# A Minibinder for a Bacterial Universal Stress Protein, One Substitution at a Time

The target is a universal stress protein from Comamonadaceae; the chain shown may be one domain of it.

Target sequence: MAKVLVPMQPDQPAKTMAAVEAAIRLHRQENAAVHLLSVQSRVNGHVASYFGADELRQLQQKMGREDLADARRQLDAAGVPYTTSMAVGRRADTIALIAREYGCRRVLLGSPPESDVVGTMFGSLADQLRHMIRATGGFEVIGS

Starting binder sequence: MFKFFKLKKGSKEAKELNKFIAEQGLDDIKSYLLAVKRIGKINPEIAKKIKKEFKKDLKKDFKQAEKEADPEIVLEVKKKLQKILKN

Modelled complex:
Amino acid sequence: MAKVLVPMQPDQPAKTMAAVEAAIRLHRQENAAVHLLSVQSRVNGHVASYFGADELRQLQQKMGREDLADARRQLDAAGVPYTTSMAVGRRADTIALIAREYGCRRVLLGSPPESDVVGTMFGSLADQLRHMIRATGGFEVIGS
Amino acid sequence: MFKFFKLKKGSKEAKELNKFIAEQGLDDIKSYLLAVKRIGKINPEIAKKIKKEFKKDLKKDFKQAEKEADPEIVLEVKKKLQKILKN
Repeated sequence: MAKVLVPMQPDQPAKTMAAVEAAIRLHRQENAAVHLLSVQSRVNGHVASYFGADELRQLQQKMGREDLADARRQLDAAGVPYTTSMAVGRRADTIALIAREYGCRRVLLGSPPESDVVGTMFGSLADQLRHMIRATGGFEVIGS
Repeated sequence: MFKFFKLKKGSKEAKELNKFIAEQGLDDIKSYLLAVKRIGKINPEIAKKIKKEFKKDLKKDFKQAEKEADPEIVLEVKKKLQKILKN
């Protein structure tokens, strides 16, 4: 059974939902297993000055649940089973690591209604991931 | 914190690697600021202090980078960073 990875992009909710729709289609067409990933920033430095370690962990877990909520609702409504995970790290590095460790051959980013420059992720997530594929392979990126 | 300006200018391979590193650094900054904004929904006072302190550190790191890095990449990053910091 092929696995697909759908990373949450909370700054681009429409793009994220397009990626979830692509995962639903692949499940129906190819019986693909769907895994959702939320990556939380390593909020070190100044954030760590104001929060204890347990408090910070709880904040990151809350943000992870919030990231996943709409995608979970969409998959539940479609009757498509899925798994979820949350990790802390650099976004593109973490996505590539999880895709390789879980055997996700495809990472689905979605194709947005193109938002303005402020709405796009500076440093293009797709470009970063494709750069990493050139070095070690293991998965392909679907979307932009 | 922001080491994406360390690579020397000149070679084509160095320019491509510098661009990749700069893009990761901008993504790190945007991800950090998004987390701070979400903290602000719970505690606006703490988020305001964190954002101010972060901008101060970022300005210092960027001033260092202007002395050491490829000026074309520094200019491009400046433009993108200003857009990120507007909100």

Every structure and every outcome below is computed: a structure prediction model judged each interface, and no experiment has tested any of them.

## 1. Aspartate in place of Glu53

The first variant puts aspartate in place of Glu53, on the binder's second helix. The substitution is predicted to impair binding, so the starting design remains the parent sequence. In the parent model, Glu53 hydrogen-bonds to the target's His46 and Tyr50 and also packs against His46. Asp53 keeps the packing but loses both hydrogen bonds. The two side chains carry the same charge, and aspartate is one carbon shorter, so the likely problem is reach.

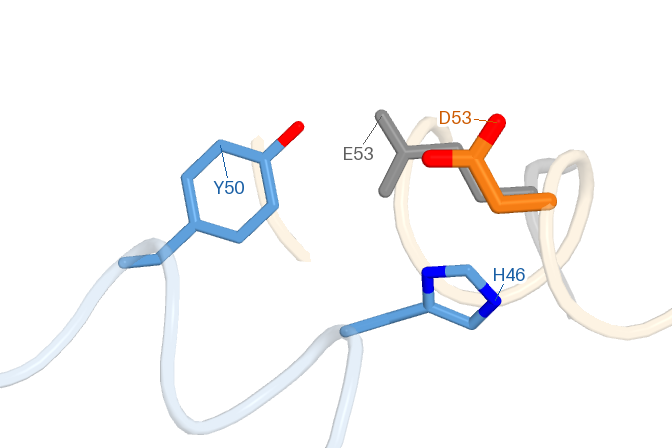
Aspartate in place of Glu53, with the old side chain in gray, the new one in orange and the target's His46 and Tyr50 in blue. In every panel, a dashed line is a polar contact in that particular model; a bond that most other predictions lack is treated as absent in the text.

## 2. Leucine in place of Ile46

This variant has leucine in place of Ile46, also on helix 2. Computed binding goes down, and the parent sequence stays unchanged. Ile46 packs against the target's Tyr50 and Phe51, and Leu46 packs against the same two residues. The listed contacts therefore don't explain the loss. The two side chains are equally greasy and equal in size but branch at different points, so a subtle difference in fit is possible, though nothing here demonstrates it.

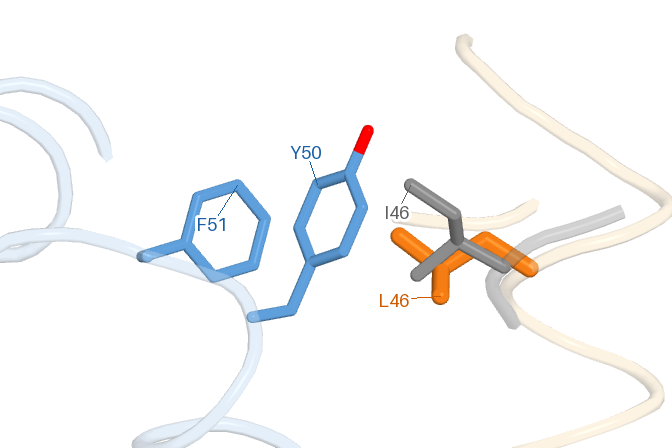
Leucine in place of Ile46, beside the target's Tyr50 and Phe51.

## 3. Glutamine in place of Ser31

Here glutamine stands in place of Ser31, on the first helix. The substitution is predicted to be helpful, and it is carried forward: the parent sequence now has Gln31. In the earlier model, Ser31 makes only marginal contact with the target's Ser41. Gln31 instead packs against the target's Arg91. A plausible reason is size, since the longer side chain can cover a neighbor that serine is too short to reach, while remaining polar and uncharged next to a positive residue.

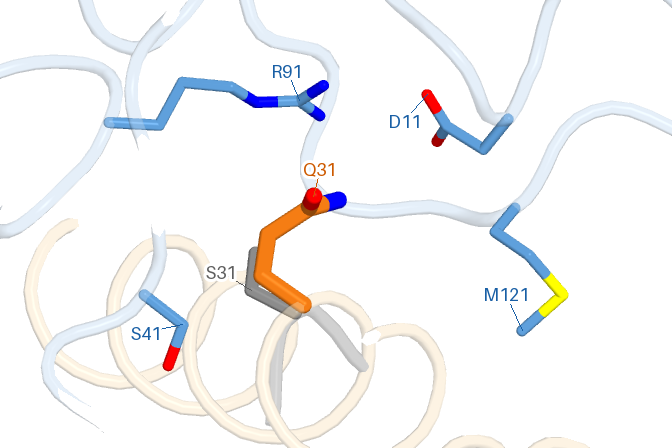
Glutamine in place of Ser31, with the target's Asp11, Ser41, Arg91 and Met121.

## 4. Aspartate in place of Ala35

The next variant carries aspartate in place of Ala35, one helical turn along from Gln31. It is predicted to be very harmful, and the substitution is dropped. Ala35 lies at the edge of contact with the target's Val43 and Met63. Asp35 gains hydrogen bonds to both the side chain and the backbone of the target's Ser41, and packs on Ser41 and Met63.

Yet the whole binder shifts in the model. Phe20 loses its packing on the target's Met132 and Gln24 its hydrogen bond to Arg90, while Ile42 gains contact with Leu59. Perhaps a larger, charged side chain can't be accommodated here without moving the helix, at a cost the new hydrogen bonds don't repay.

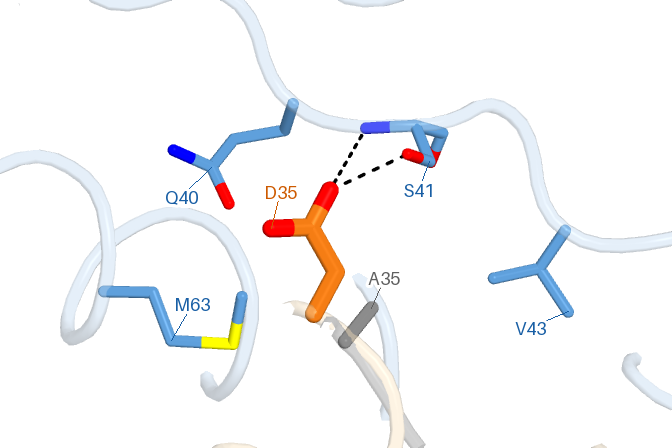
Aspartate in place of Ala35, with the target's Gln40, Ser41, Val43 and Met63.

## 5. Glutamate in place of Lys83

On the third helix, this variant has glutamate in place of Lys83. The substitution is predicted to be harmless, leaving computed binding about where it was, and the parent sequence is kept. Neither Lys83 nor Glu83 holds a steady contact with the target, which probably explains why even a reversal of charge matters so little. One change appears elsewhere: the binder's Tyr32 gains a hydrogen bond to the backbone of the target's Asn44, with no clear benefit.

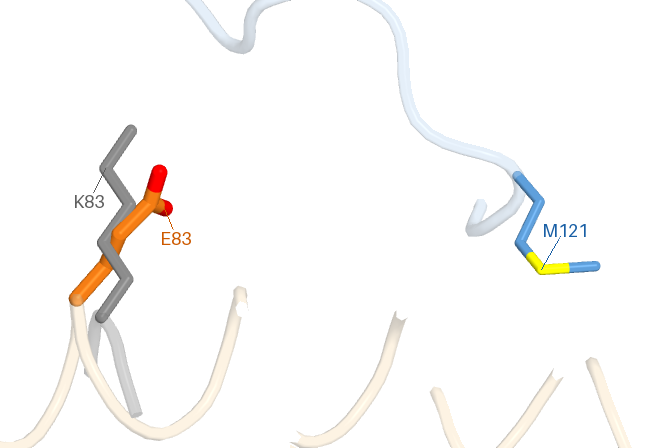
Glutamate in place of Lys83, with the target's Met121.

## 6. Serine in place of Asp28

Back on helix 1, serine takes the place of Asp28. This is predicted to impair binding, and Asp28 stays in the parent sequence. Asp28 packs on the target's Arg90 and forms a salt bridge with it. Ser28 still hydrogen-bonds to Arg90 but has no charge to offer, and the nearby Gln24 loses its own hydrogen bond to the same arginine. The simplest inference is that a positive target residue is better matched by a negative partner than by a neutral one.

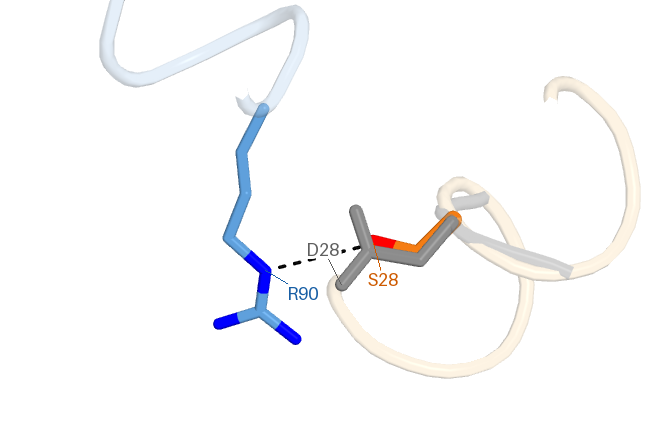
Serine in place of Asp28, beside the target's Arg90.

## 7. Asparagine in place of Phe2

This variant places asparagine in place of Phe2, in the loop at the binder's start. Computed binding is essentially unchanged, and the parent sequence keeps its phenylalanine. Phe2 packs against the target's Asn44, whereas Asn2 has no steady contact with the target. Gln24 also loses its hydrogen bond to Arg90. Losing a large aromatic side chain at so little predicted cost suggests that this contact contributes little to the interface.

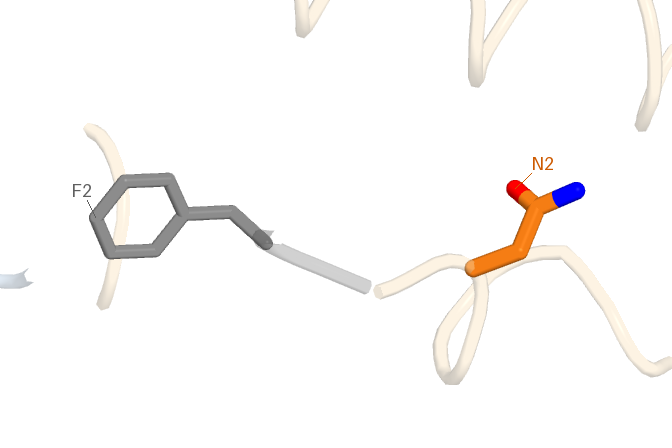
Asparagine in place of Phe2, with the old binder laid onto the new pose and no target residue close enough to be drawn.

## 8. Lysine in place of Arg38

Now lysine sits in place of Arg38, on helix 1. The substitution is predicted to be harmful and is not kept. Arg38 does several jobs in the parent model: it forms salt bridges with the target's Glu66 and Asp67, hydrogen-bonds to the backbone of Met63, and packs on Met63. Lys38 retains the packing and the salt bridge with Asp67 but loses the rest.

Elsewhere, Gln24 loses its hydrogen bond to Arg90 and Ile50 its packing on His46. Lysine matches arginine's charge but has fewer groups able to hydrogen-bond, which may be why it holds fewer partners.

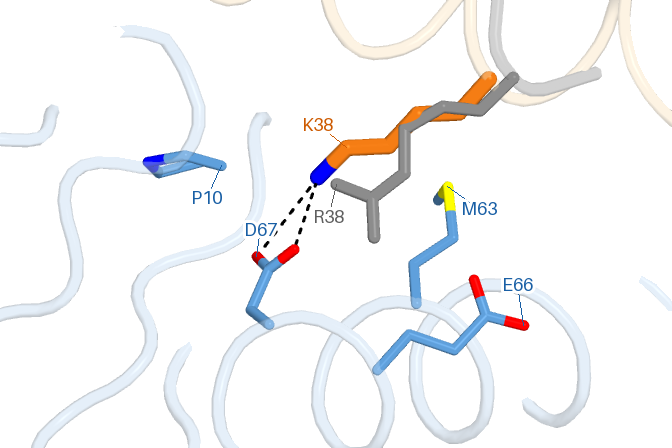
Lysine in place of Arg38, with the target's Pro10, Met63, Glu66 and Asp67.

## 9. Tryptophan in place of Gln31

Position 31 returns, this time with tryptophan in place of Gln31. The change is predicted to be harmless but no improvement, so Gln31 remains. Gln31 packs on the target's Arg91. Trp31 reaches further, packing on Pro10, Asp11, Ser41 and Arg91 and hydrogen-bonding to the backbone of Val39.

Against that, the binder's Leu34 loses its packing on Pro10, Gln24 loses its hydrogen bond to Arg90, and Lys30 comes close to Arg91, which has the same charge. The gains from a bulky aromatic side chain may simply be offset by these losses.

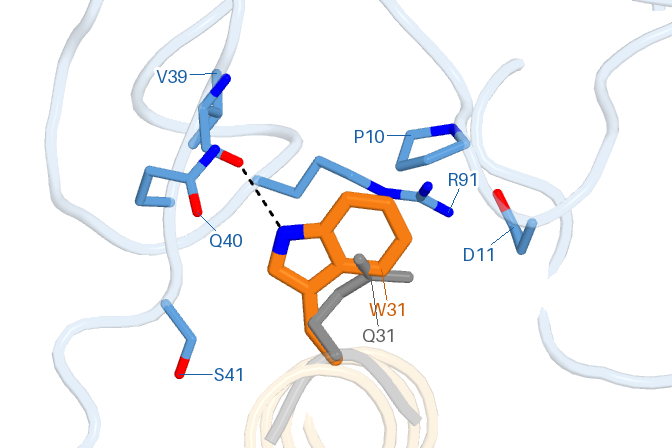
Tryptophan in place of Gln31, with the target's Pro10, Asp11, Val39, Gln40, Ser41 and Arg91.

## 10. Leucine in place of Arg38

Leucine in place of Arg38 removes the charge at this position altogether. Computed binding drops sharply, and the parent sequence stands. The model doesn't settle on a trustworthy placement for this variant, so there are no new contacts to compare with Arg38's salt bridges to the target's Glu66 and Asp67 or its hydrogen bond to the backbone of Met63. A reasonable inference is that an apolar side chain can't satisfy two acidic neighbors.

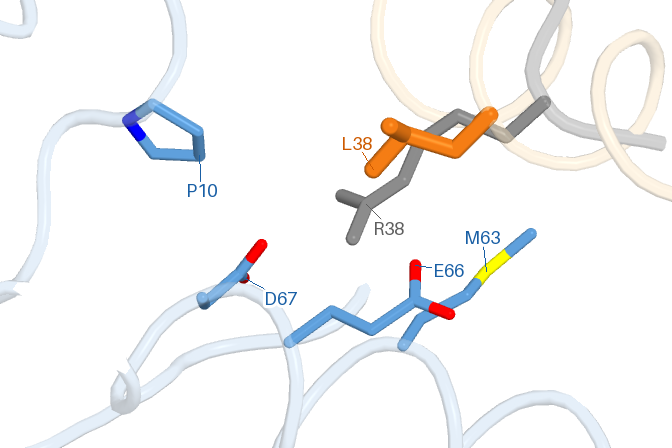
Leucine in place of Arg38, with the target's Pro10, Met63, Glu66 and Asp67.

## 11. Serine in place of Glu23

This variant has serine in place of Glu23, on helix 1. It is predicted to improve binding and becomes the new parent sequence, now carrying both Gln31 and Ser23. Glu23 packs on the target's Gly123 but lies close to Asp127, another negative residue. Ser23 packs on Phe122, Gly123 and Gln128, and its backbone hydrogen-bonds to Gln128. Away from the site, Phe2 gains packing on His46. Relief from the repulsion between like charges is a likely contributor.

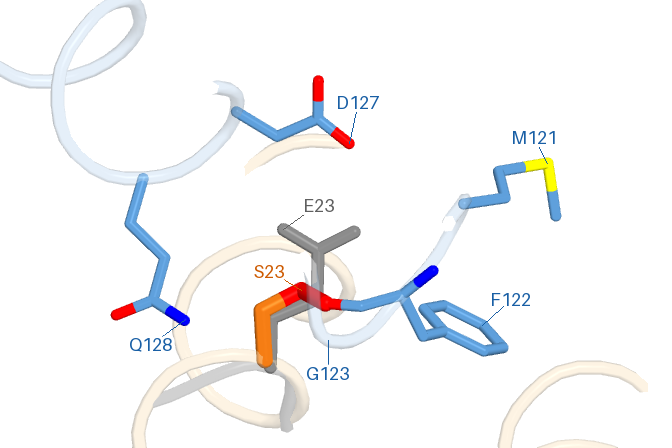
Serine in place of Glu23, with the target's Met121, Phe122, Gly123, Asp127 and Gln128.

## 12. Methionine in place of Arg38

At position 38 again, methionine replaces Arg38. The substitution is predicted to be very harmful, and the arginine is retained. Met38 packs on the target's Met63 and Glu66, but the salt bridges with Glu66 and Asp67 and the hydrogen bond to Met63's backbone are gone.

Gln31 picks up a hydrogen bond to the backbone of Val39 and packing on Ser41, while Phe2 loses Asn44 and His46, and Ile46 loses Phe51. Methionine is long and flexible but uncharged, so length without positive charge appears not to be enough here.

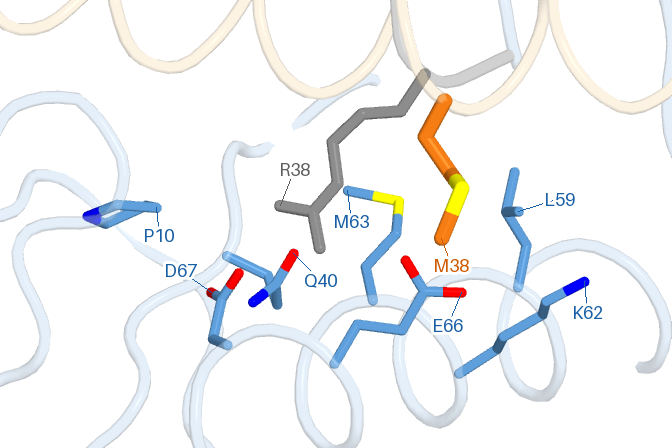
Methionine in place of Arg38, with the target's Gln40, Leu59, Met63, Glu66 and Asp67 among the residues drawn.

## 13. Arginine in place of Glu76

On helix 3, arginine goes in place of Glu76. Computed binding goes down, and Glu76 is kept. Glu76 packs on the target's Phe122; Arg76 packs on Phe122 and also on Met121. Locally, then, contact grows. Phe2 loses its packing on Asn44 and His46, but that is a weak explanation, because removing the Phe2 side chain earlier cost little. The contacts leave this result largely unexplained.

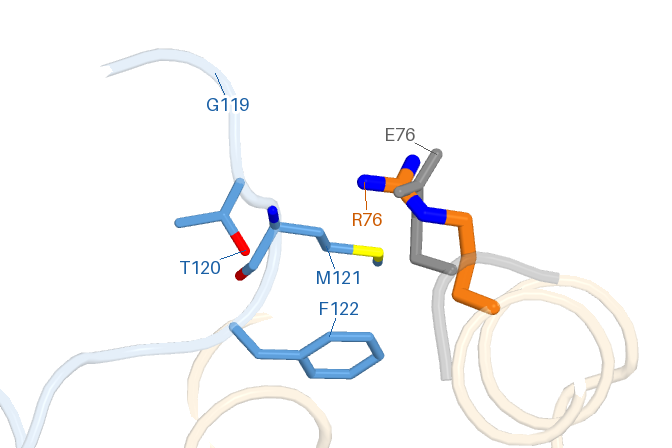
Arginine in place of Glu76, with the target's Gly119, Thr120, Met121 and Phe122.

## 14. Glycine in place of Phe20

Here glycine is in place of Phe20, on helix 1. The substitution is predicted to impair binding, and the parent sequence is unchanged. Phe20 packs against the target's Gln128, His131 and Met132; Gly20 has no steady contact at all.

Nearby, Ser23 loses both its packing on Gln128 and its backbone hydrogen bond to that residue, and Gln24 loses a hydrogen bond to Asp93. Glu72 gains contact with Met121. The probable cause is the loss of a large aromatic surface, since glycine has no side chain to replace it.

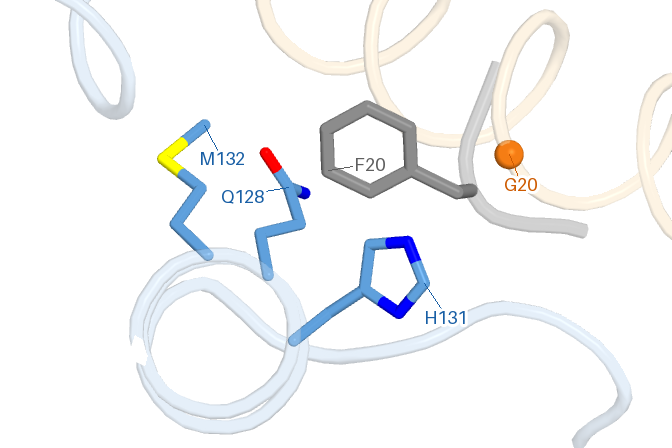
Glycine in place of Phe20, with the target's Gln128, His131 and Met132.

## 15. Methionine in place of Glu53

Position 53 is tried again, with methionine in place of Glu53. This is predicted to be harmless, and the glutamate stays. Like Asp53 before it, Met53 loses the hydrogen bonds to the target's His46 and Tyr50. Unlike Asp53, it packs on both residues, and that added apolar contact may make up for the loss. Elsewhere, Lys19 gains contact with Met121, and Phe2 loses His46.

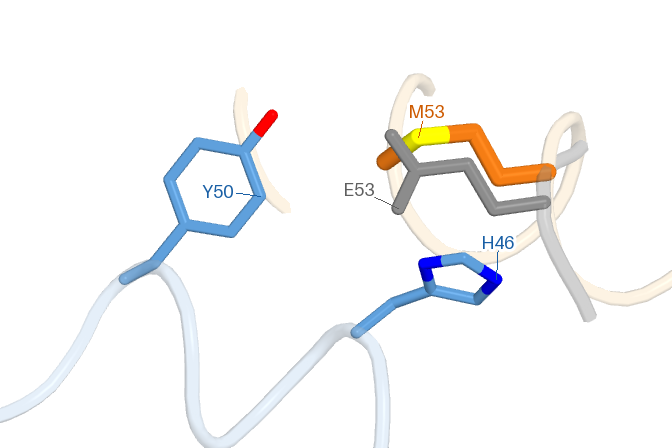
Methionine in place of Glu53, beside the target's His46 and Tyr50.

## 16. Phenylalanine in place of Tyr32

This variant has phenylalanine in place of Tyr32, on helix 1. It is predicted to be harmful and is not adopted. Tyr32 packs on the target's Val43 and Val47; Phe32 packs on Asn44 and Val47, and Phe2 loses its contact with Asn44. The substitution removes only a hydroxyl group, yet the parent model shows no steady hydrogen bond from it. The lost packing on Val43 is at best a partial clue.

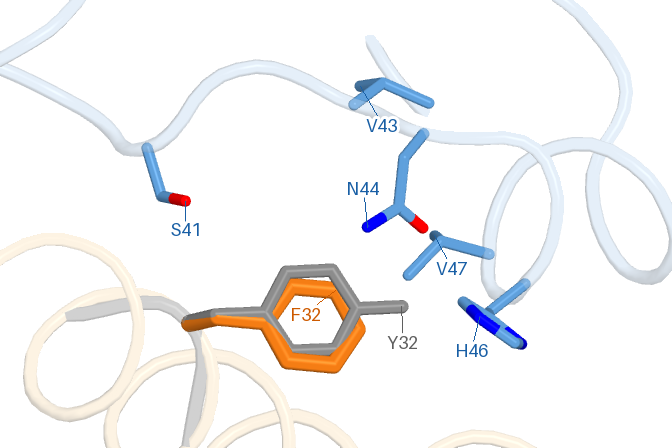
Phenylalanine in place of Tyr32, with the target's Ser41, Val43, Asn44, His46 and Val47.

## The best design

The best-ranked design is the variant from section 11, which differs from the starting sequence by glutamine at position 31 and serine at position 23. It is predicted to bind better than the start, with a confidently modelled interface.

Final binder sequence: MFKFFKLKKGSKEAKELNKFIASQGLDDIKQYLLAVKRIGKINPEIAKKIKKEFKKDLKKDFKQAEKEADPEIVLEVKKKLQKILKN

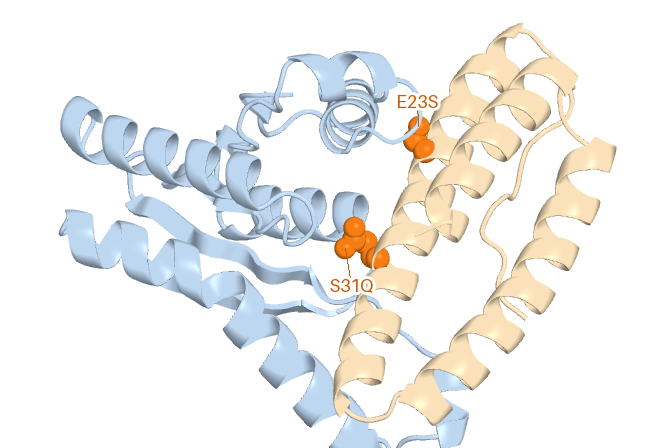
The whole final complex, with the target in pale blue, the binder in pale orange and the side chains that differ from the start as orange spheres.

## What this target wants from a binder

The predictions favor a first helix that matches the target's charges. Position 38 is the clearest case: arginine suits the acidic pair Glu66 and Asp67, lysine is worse, and uncharged leucine and methionine are much worse. At position 28, a negative side chain facing the target's Arg90 is favored over serine. At position 23, near the target's Asp127, small serine is favored over glutamate.

Along the same helix, position 20 favors a large aromatic side chain over none, and position 32 favors tyrosine over phenylalanine for reasons that remain unclear. Position 31 favors glutamine over serine, with tryptophan no better than glutamine. Position 35 is best left small, as aspartate there shifts the pose.

On helix 2, position 53 needs enough length to engage His46 and Tyr50, by hydrogen bonding or by packing: glutamate and methionine both serve, and aspartate falls short. Position 46 favors isoleucine over leucine, and position 76 on helix 3 favors glutamate over arginine, though the contacts explain neither preference. Positions 2 and 83 tolerated the one substitution tried at each.

The broader lesson is to avoid placing like charges together, stripping charge from a salt bridge, or counting new contacts as gains without asking what the rest of the interface gives up.